# Recognition of a DUF4430 domain by a helical minibinder

The starting design is a helical minibinder of 84 residues, set against a DUF4430 domain-containing protein from Percomorphaceae. All structures and changes in binding described here are computed predictions, and none has been confirmed by measurement.

Target sequence: MALRTSALLSVGFFLLLTCGALTDTDEGSLSIKLSVENEQSNEPLKSYSSSVVKGGVLLGALRRLHDAQHDFKFTVKEDPNFGLFLESVNGVAGNKDEKTYWEILSESSGEFNRLDVGIGCYMPKADEHIVLRYTTWSPQQ

Starting binder: MSEYLISAEKIIKFFKTADFGEIQQNLGIFPKVLLSIDFMSKESKKELLKIIEERIKKAEEEGLKGSPVYEALLKVKEQIEKTL

Modelled complex:
């Protein structure tokens, strides 16, 4: 059956190429440390472990943590052009009247750096320490 | 890669509606905003300038002078005025 043989060779060849490529992309996740800090309270820093797939974004780590830890909760506000905004963490929301919001930082060796993009775009590095800090948007606070 | 630019309509809507916390959480997009302003029509730039001036005044009233969000708003205003 020449037609049947030709079809099998085409399908088999295509599947082998795509399957090989797909299997190379599932080899791991990157571990991250995530801490929640509230500058407006005396509560101690709360730290968690989470992960992202390689090439994944911080939102994925937050979702995995939410699925794994019943005491971790978060909400986001969608901006179709500027990405997702982290609105609340563990039941504490940004408040316009109090001028508070969730600042997102990367900490290394005691140095804190604000992330340049939101949780929907930031790709963590292996073993990165991400800090979610409830703070005010005024440095004169 | 012009597809990295943000449309005038989207920039205008963002500055009309976002609170200062939302702006400050996403300051990293501002280089792209500044680049996008260069490609806006004069009419869109004039509309955005009014909005930015209102946001700067509001930030001053809220005591935000010197904050990262305030400095970013000043840079947006400056970019509009240079290219208007």
């Amino acid at each position: 059956m020449a037609l049947r043989t030709s079809a099998l060779l085409s399908v088999g060849f295509f599947l082998l190429l795509t399957c090989g490529a797909l299997t190379d992309t599932d080899e791991g996740s990157l571990s991250i440390k995530l801490s929640v800090e509230n500058e407006q309270s005396n509560e101690p820093l709360k730290s968690y472990s989470s992960s992202v797939v390689k090439g994944g974004v911080l939102l994925g780590a937050l979702r995995r943590l939410h699925d794994a830890q019943h005491d971790f909760k978060f909400t986001v506000k969608e901006d179709p052009n500027f990405g997702l905004f982290l609105e609340s963490v563990n039941g504490v929301a940004g408040n316009k009247d109090e001028k508070t919001y969730w600042e997102i930082l990367s900490e290394s060796s005691g140095e804190f750096n604000r992330l340049d993009v939101g949780i929907g775009c930031y790709m963590p590095k292996a073993d990165e320490h991400i800090v979610l800090r409830y703070t005010t948007w005024s440095p004169q606070q | 890669m012009s597809e990295y630019l943000i449309s005038a309509e989207k920039i205008i809507k963002f500055f009309k509606t976002a609170d200062f916390g939302e702006i400050q959480q996403n300051l990293g997009i501002f280089p792209k905003v500044l680049l996008s302003i260069d490609f806006m029509s004069k009419e869109s730039k004039k509309e955005l300038l009014k909005i930015i001036e209102e946001r700067i005044k509001k930030a001053e009233e809220e005591g935000l002078k010197g904050s990262p969000v305030y400095e970013a708003l000043l840079k947006v205003k400056e970019q509009i005025e240079k290219t208007l």

The binder lies across several target strands and their neighboring loops. Its Ile6, Phe14, Ile29 and Val33 gather around target Phe82. From its second helix, Phe20 meets target Trp137, Glu22 forms a salt bridge with Lys77, Gln24 rests on Tyr101, and Gln25 hydrogen-bonds to the backbone of Leu86 and Trp102. Farther along the chain, binder Glu62 and Leu64 reach target Lys99 and Trp137.

Each design makes replacements in the template, the best binder so far, and is compared with it.

## 1. Gly21Asn

With Gly21Asn, the design is expected to be a much weaker binder. Binder Gly21, in the second helix, only grazes target Tyr101 and Trp137, and the variant cannot be placed with confidence. Glycine may allow a close approach that leaves no room for asparagine.

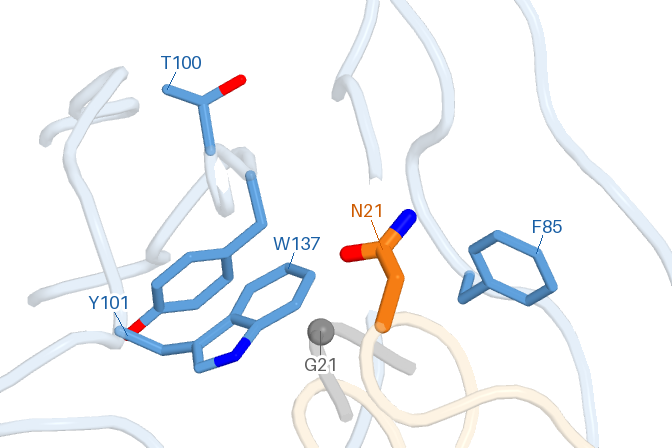
Gly21Asn beside target Phe85, Thr100, Tyr101 and Trp137, with the old side chain in gray, the new in orange and target residues in blue. Here and below, any dashes link polar atoms that lie close in one sampled model; the description keeps to bonds found in a majority of the models.

## 2. Gln25Asn

The Gln25Asn design is predicted to bind far more weakly and has no reliable pose. Besides bonding to the backbone of target Leu86 and Trp102, the binder's glutamine lies against Phe85, Leu86 and Ile104. Asparagine keeps the amide but is one methylene shorter, probably too short to reach the same partners.

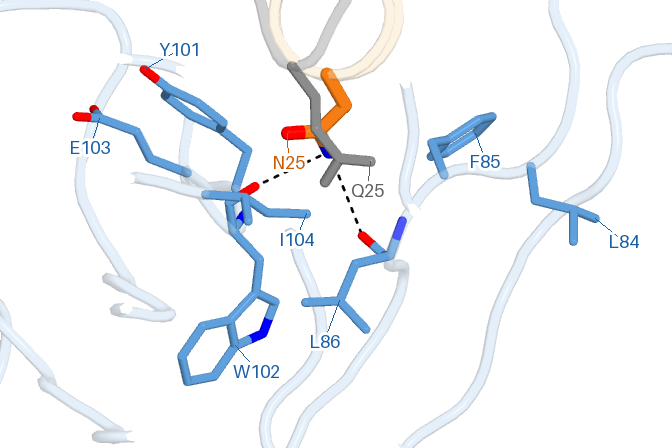
Gln25Asn with target Leu84, Phe85, Leu86, Tyr101, Trp102, Glu103 and Ile104.

## 3. Gln25Trp and Ile29Arg

Together, Gln25Trp and Ile29Arg are expected to give a much weaker binder. No dependable complex emerges. Tryptophan exchanges the bonding amide for a bulky ring, while arginine brings charge to the third helix where isoleucine covered target Phe82. Either could be responsible.

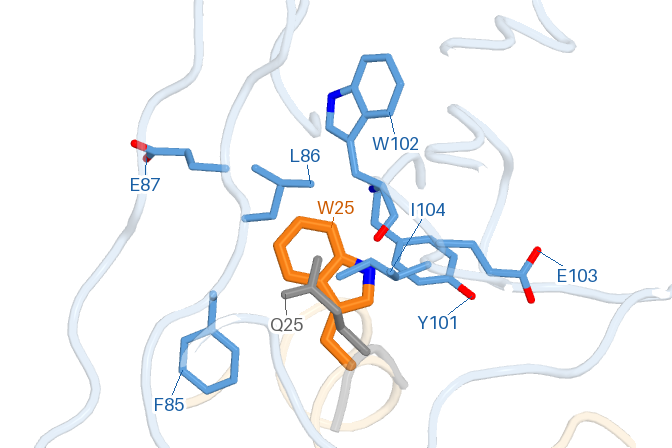
Gln25Trp, with the variant laid onto the earlier pose, among target Phe85, Leu86, Tyr101, Trp102 and Ile104.

## 4. Gln24Leu

Gln24Leu leaves the expected binding about the same. Leucine rests on target Tyr101 as glutamine did, so a nonpolar side chain of similar size seems to add little. The template keeps Gln24.

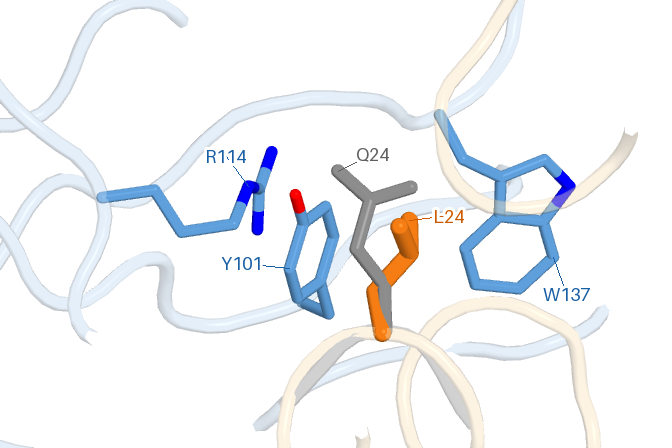
Gln24Leu near target Tyr101, Arg114 and Trp137, with the old binder laid onto the new pose.

## 5. Phe20Ser

A stronger binder is expected from Phe20Ser, which becomes the template. Serine still touches target Trp137, and new contacts appear elsewhere: binder Glu22 pairs with target Lys96, Gln24 reaches Arg114, and Glu62 meets Trp137. Removing the large ring may let the second helix settle more comfortably against the target.

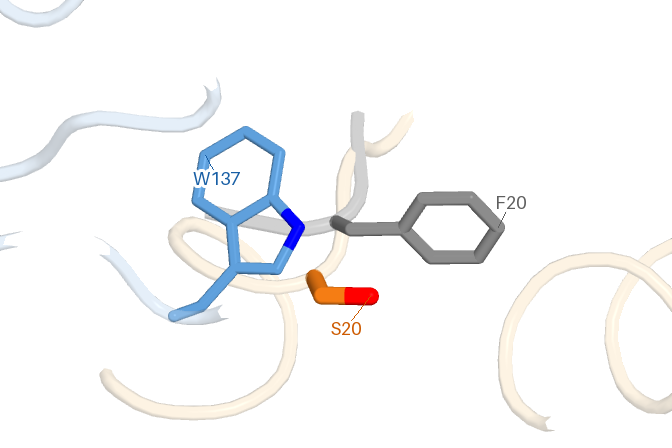
Phe20Ser next to target Trp137.

## 6. Asp19Glu and Ile23Leu

The design carrying Asp19Glu and Ile23Leu is expected to be a stronger binder, and both are carried forward. In the loop before the second helix, Glu19 lies against target Lys96 and Trp137 as aspartate did. Neither residue at position 23 makes steady contact.

Binder Phe14 now reaches target Phe85, and Asn26 bonds to the backbone of Phe82. Binder Glu22 trades its Lys96 salt bridge for packing against Lys77, and Gln24 leaves Arg114. The interface adjusts, but neither replacement can be credited alone.

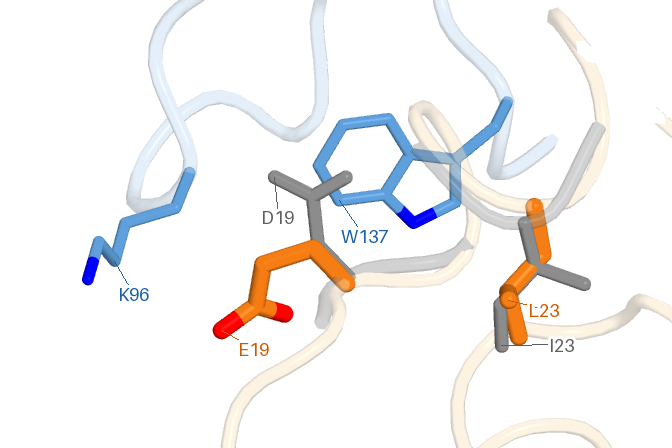
Asp19Glu and Ile23Leu, with target Lys96 and Trp137.

## 7. Glu62Arg and Pro68Asp

Predicted binding falls sharply with Glu62Arg and Pro68Asp, and the pose becomes uncertain. In the template's fourth helix, Glu62 lies against target Lys99 and Trp137, hydrogen-bonds to Trp137, and bonds through its backbone to Ser138. Arginine would put positive charge beside the lysine. Binder Pro68 only brushes target Arg114, though replacing it could disturb the fifth helix, so the cause remains open.

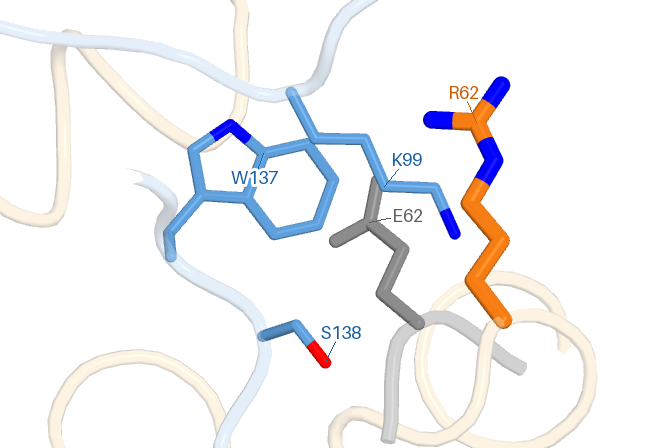
Glu62Arg with target Lys99, Trp137 and Ser138.

## 8. Phe14Val

Phe14Val is expected to make a far weaker binder. From the first helix, phenylalanine spans target Phe82 and Phe85, whereas valine reaches only Phe82. Binder Ile6, Asn26 and Val33 lose their contacts with target Asn81, Gly118 and Phe82, respectively, and a new salt bridge from Glu62 to Lys99 does not compensate. The ring appears to organize the packing around it.

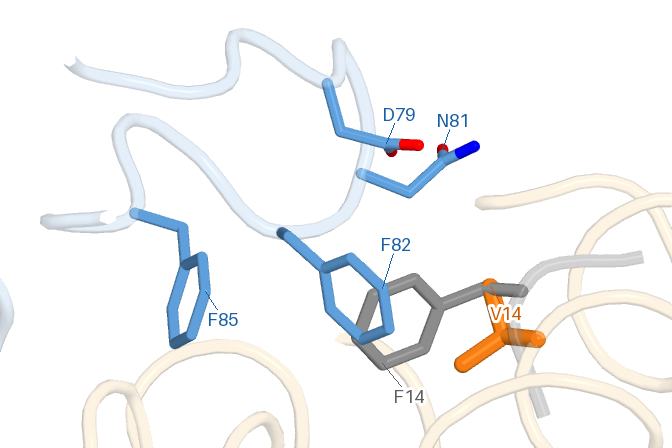
Phe14Val facing target Asp79, Asn81, Phe82 and Phe85.

## 9. Gln24Phe

With Gln24Phe, the design is expected to be a stronger binder and takes over as the template. Glutamine touched and hydrogen-bonded to target Tyr101. Phenylalanine gives up that bond but contacts Tyr101, Arg114 and Trp137 together. Since leucine made little difference here, the benefit probably comes from the broad, flat ring, which suits both aromatic neighbors and arginine's planar end.

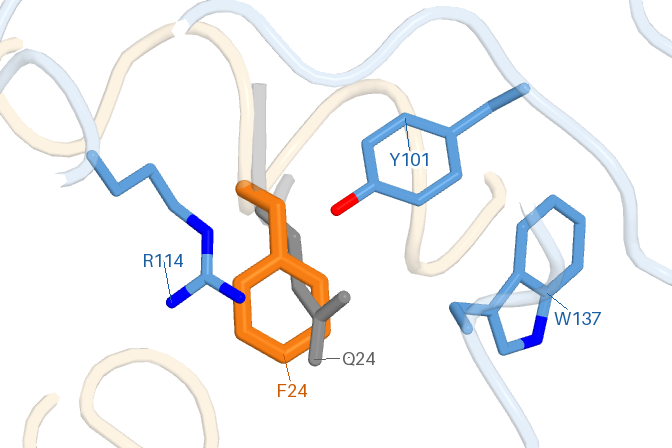
Gln24Phe among target Tyr101, Arg114 and Trp137.

## 10. Leu27Pro

Leu27Pro also yields a stronger predicted binder and is retained. At the start of the third helix, leucine made a backbone-to-backbone hydrogen bond with target Asp116. Proline packs against that residue instead. Neighboring binder Asn26 leaves target Val117 but gains contact with Phe85 and a bond to the backbone of Gly118. Proline often suits a helix's first turn and may steady this junction.

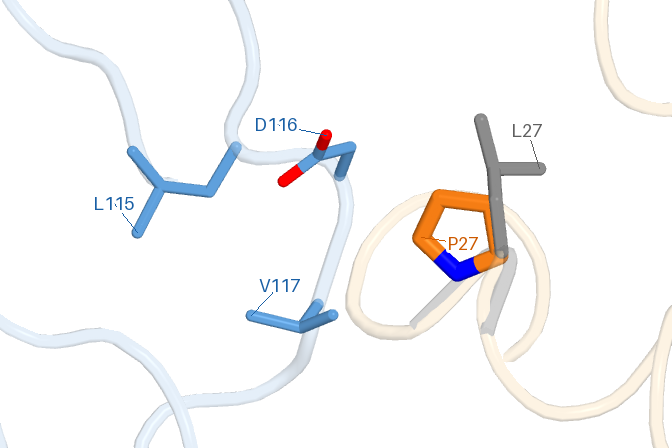
Leu27Pro beside target Leu115, Asp116 and Val117.

## 11. Phe14Trp, Glu19Leu and Leu64Pro

A much weaker binder is expected when Phe14Trp, Glu19Leu and Leu64Pro are combined, and the model finds no convincing placement. Tryptophan may crowd target Phe82 and Phe85. Leucine at position 19 removes a charge near target Lys96, and proline constrains the binder loop where Leu64 met Trp137. These effects cannot be separated.

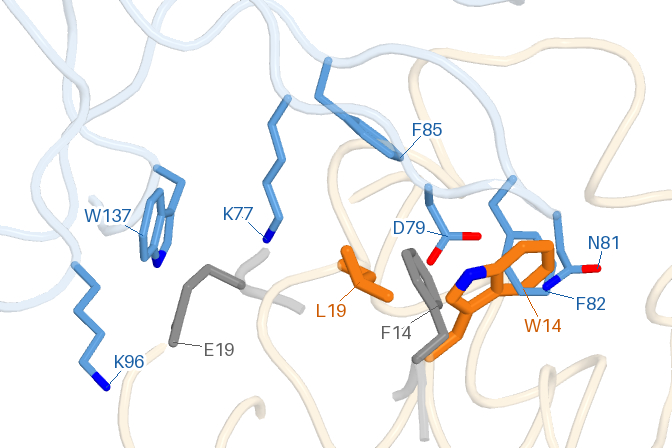
Glu19Leu and Phe14Trp, with the variant laid onto the earlier pose, near target Phe82, Phe85, Lys96 and Trp137.

## 12. Glu19Ser, Ile29Val and Pro31Ser

The combination of Glu19Ser, Ile29Val and Pro31Ser is expected to be a stronger binder and forms the next template. Ser19 keeps the contacts with target Lys96 and Trp137, Val29 stays on Phe82, and position 31 still has no steady partner.

The gains lie nearby. Binder Phe14 reaches target Asp79, the backbone of Thr17 bonds to Lys96, and Pro27 meets Val117. Smaller side chains or a more regular third helix might allow this fit, but no replacement is tested alone.

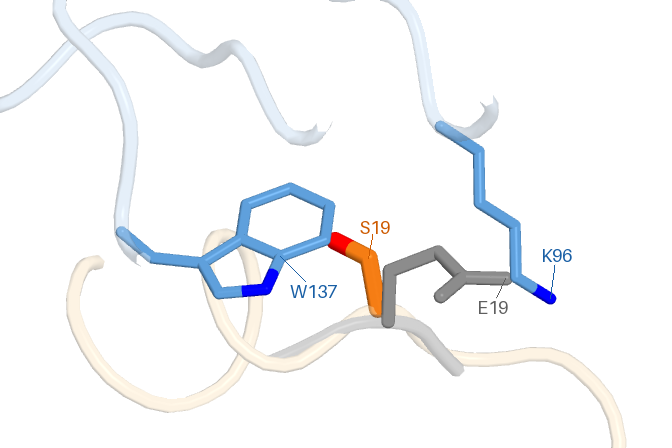
Glu19Ser with target Lys96 and Trp137.

## 13. Phe14Arg, Ser20Asn and Lys32Leu

With Phe14Arg, Ser20Asn and Lys32Leu, the expected result is a far weaker binder. Arg14 forms a salt bridge with target Asp79 and stays on Phe82, but loses Phe85. Asn20 still touches Trp137. Binder Lys32 had bonded to the backbone of target Asn81 and lain against Phe82, and leucine keeps neither contact.

Binder Gln25 gains contact with target Phe85 and Gly28 a backbone bond to Asp116, while Thr17, Asn26 and Pro27 lose Lys96, Phe85 and Val117, respectively. Whichever replacement matters most, the new salt bridge does not rescue the design.

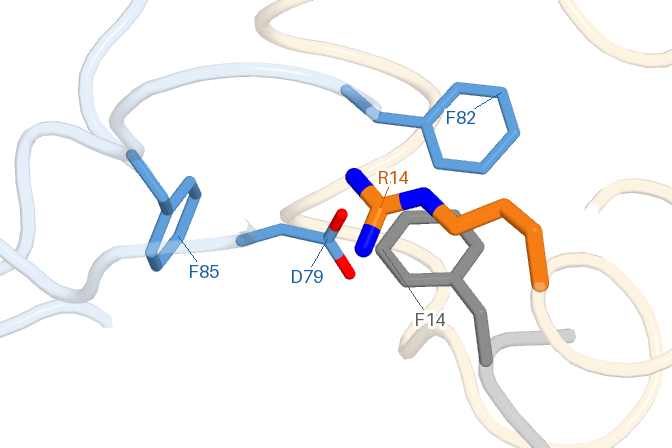
Phe14Arg facing target Asp79, Phe82 and Phe85.

## 14. Ile11Leu

The Ile11Leu design is expected to be a weaker binder. In the first helix, isoleucine scarcely reaches target Phe82, whereas leucine packs against it. However, binder Lys32 loses Phe82, Phe14 loses Asp79, and Asn26 loses its bond to Gly118. The added contact may displace better ones.

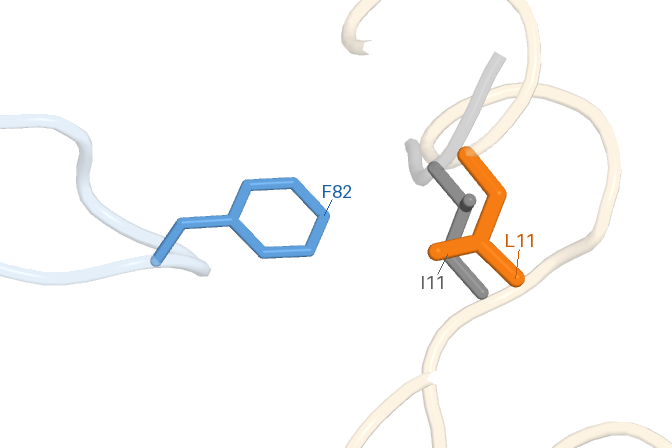
Ile11Leu next to target Phe82.

## 15. Asn26Leu and Leu64Phe

Asn26Leu and Leu64Phe together are predicted to weaken binding greatly, leaving no trustworthy pose. In its loop, binder Asn26 bonds to the backbone of target Phe82 and Gly118 and lies against Phe85 and Gly118. Leucine has a similar shape but no side-chain group for hydrogen bonding. The larger Phe64 may also fit poorly against target Trp137.

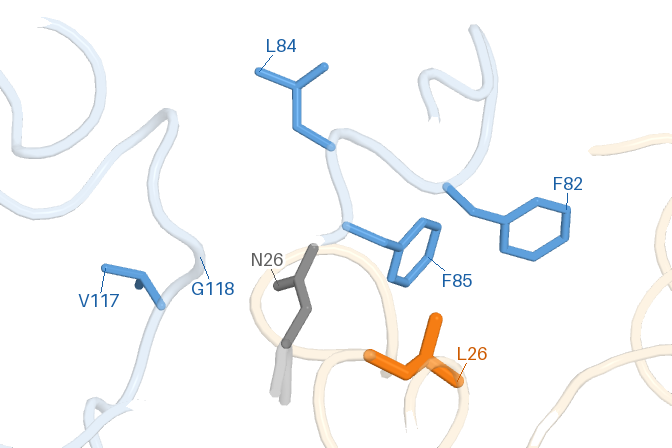
Asn26Leu among target Phe82, Leu84, Phe85, Val117 and Gly118.

## 16. Phe14Met and Ser19Asn

The pair Phe14Met and Ser19Asn is expected to give a much weaker binder, with its position on the target unresolved. Flexible methionine lacks the flat face that phenylalanine presents to target Asp79, Phe82 and Phe85. This agrees with the other replacements at position 14, although Asn19, where serine met target Lys96 and Trp137, may contribute.

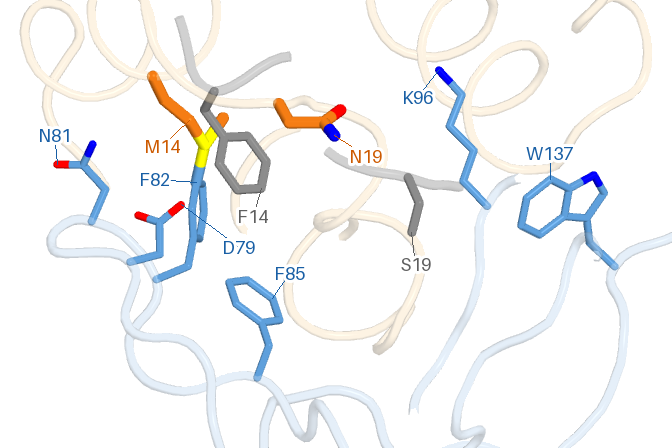
Phe14Met and Ser19Asn with target Asp79, Asn81, Phe82, Phe85, Lys96 and Trp137.

## 17. Glu22Gly

For Glu22Gly, a far weaker binder is expected, and no confident complex forms in the model. Binder Glu22 makes a salt bridge with target Lys77 and lies against Phe85. Glycine can supply neither side-chain interaction and may also loosen the second helix.

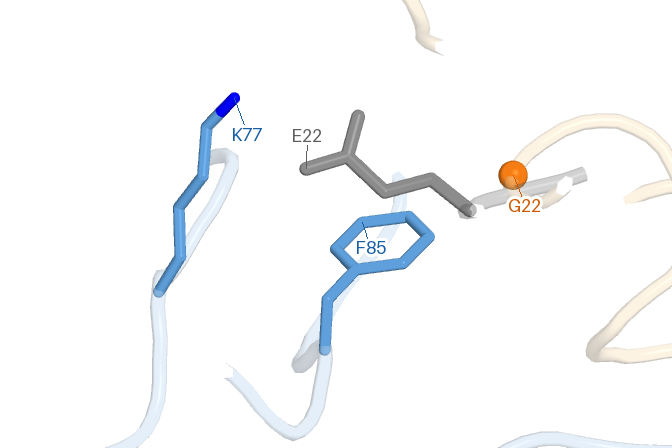
Glu22Gly, with the variant laid onto the earlier pose, near target Lys77 and Phe85.

## The resulting binder

Design 12 is the best overall and is expected to be a much stronger binder than the starting design, with a confidently modelled interface. It carries Asp19Ser, Phe20Ser, Ile23Leu, Gln24Phe, Leu27Pro, Ile29Val and Pro31Ser.

Final binder: MSEYLISAEKIIKFFKTASSGELFQNPGVFSKVLLSIDFMSKESKKELLKIIEERIKKAEEEGLKGSPVYEALLKVKEQIEKTL

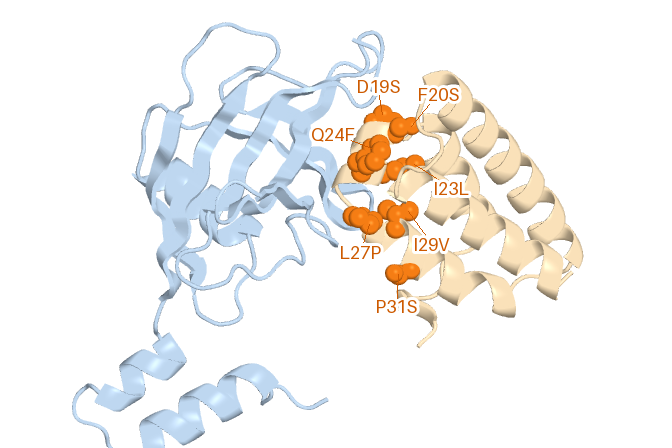
The final complex, with the target in pale blue, the binder in pale orange and side chains that differ from the start as orange spheres.

## What the target asks of a binder

The predictions favor phenylalanine at two binder positions: 14, across target Phe82 and Phe85, and 24, among Tyr101, Arg114 and Trp137. Binder Ile6, Val29, Lys32 and Val33 complete the cover around Phe82.

They also favor precisely placed polar groups. Binder Gln25 reaches the backbone of target Leu86 and Trp102, and Glu22 pairs with Lys77. Binder Asn26, Lys32 and Glu62 make hydrogen bonds that seem worth keeping, although each was replaced only alongside other residues.

Near target Trp137, the models prefer small residues, namely serine at binder position 20 and glycine at 21. Proline suits position 27, against target Asp116 and Val117.

The changes to avoid, by these predictions, are enlarging Gly21, shortening Gln25, stripping Glu22 of its side chain, giving up the ring of Phe14, and adding contact with target Phe82 at the expense of neighboring interactions.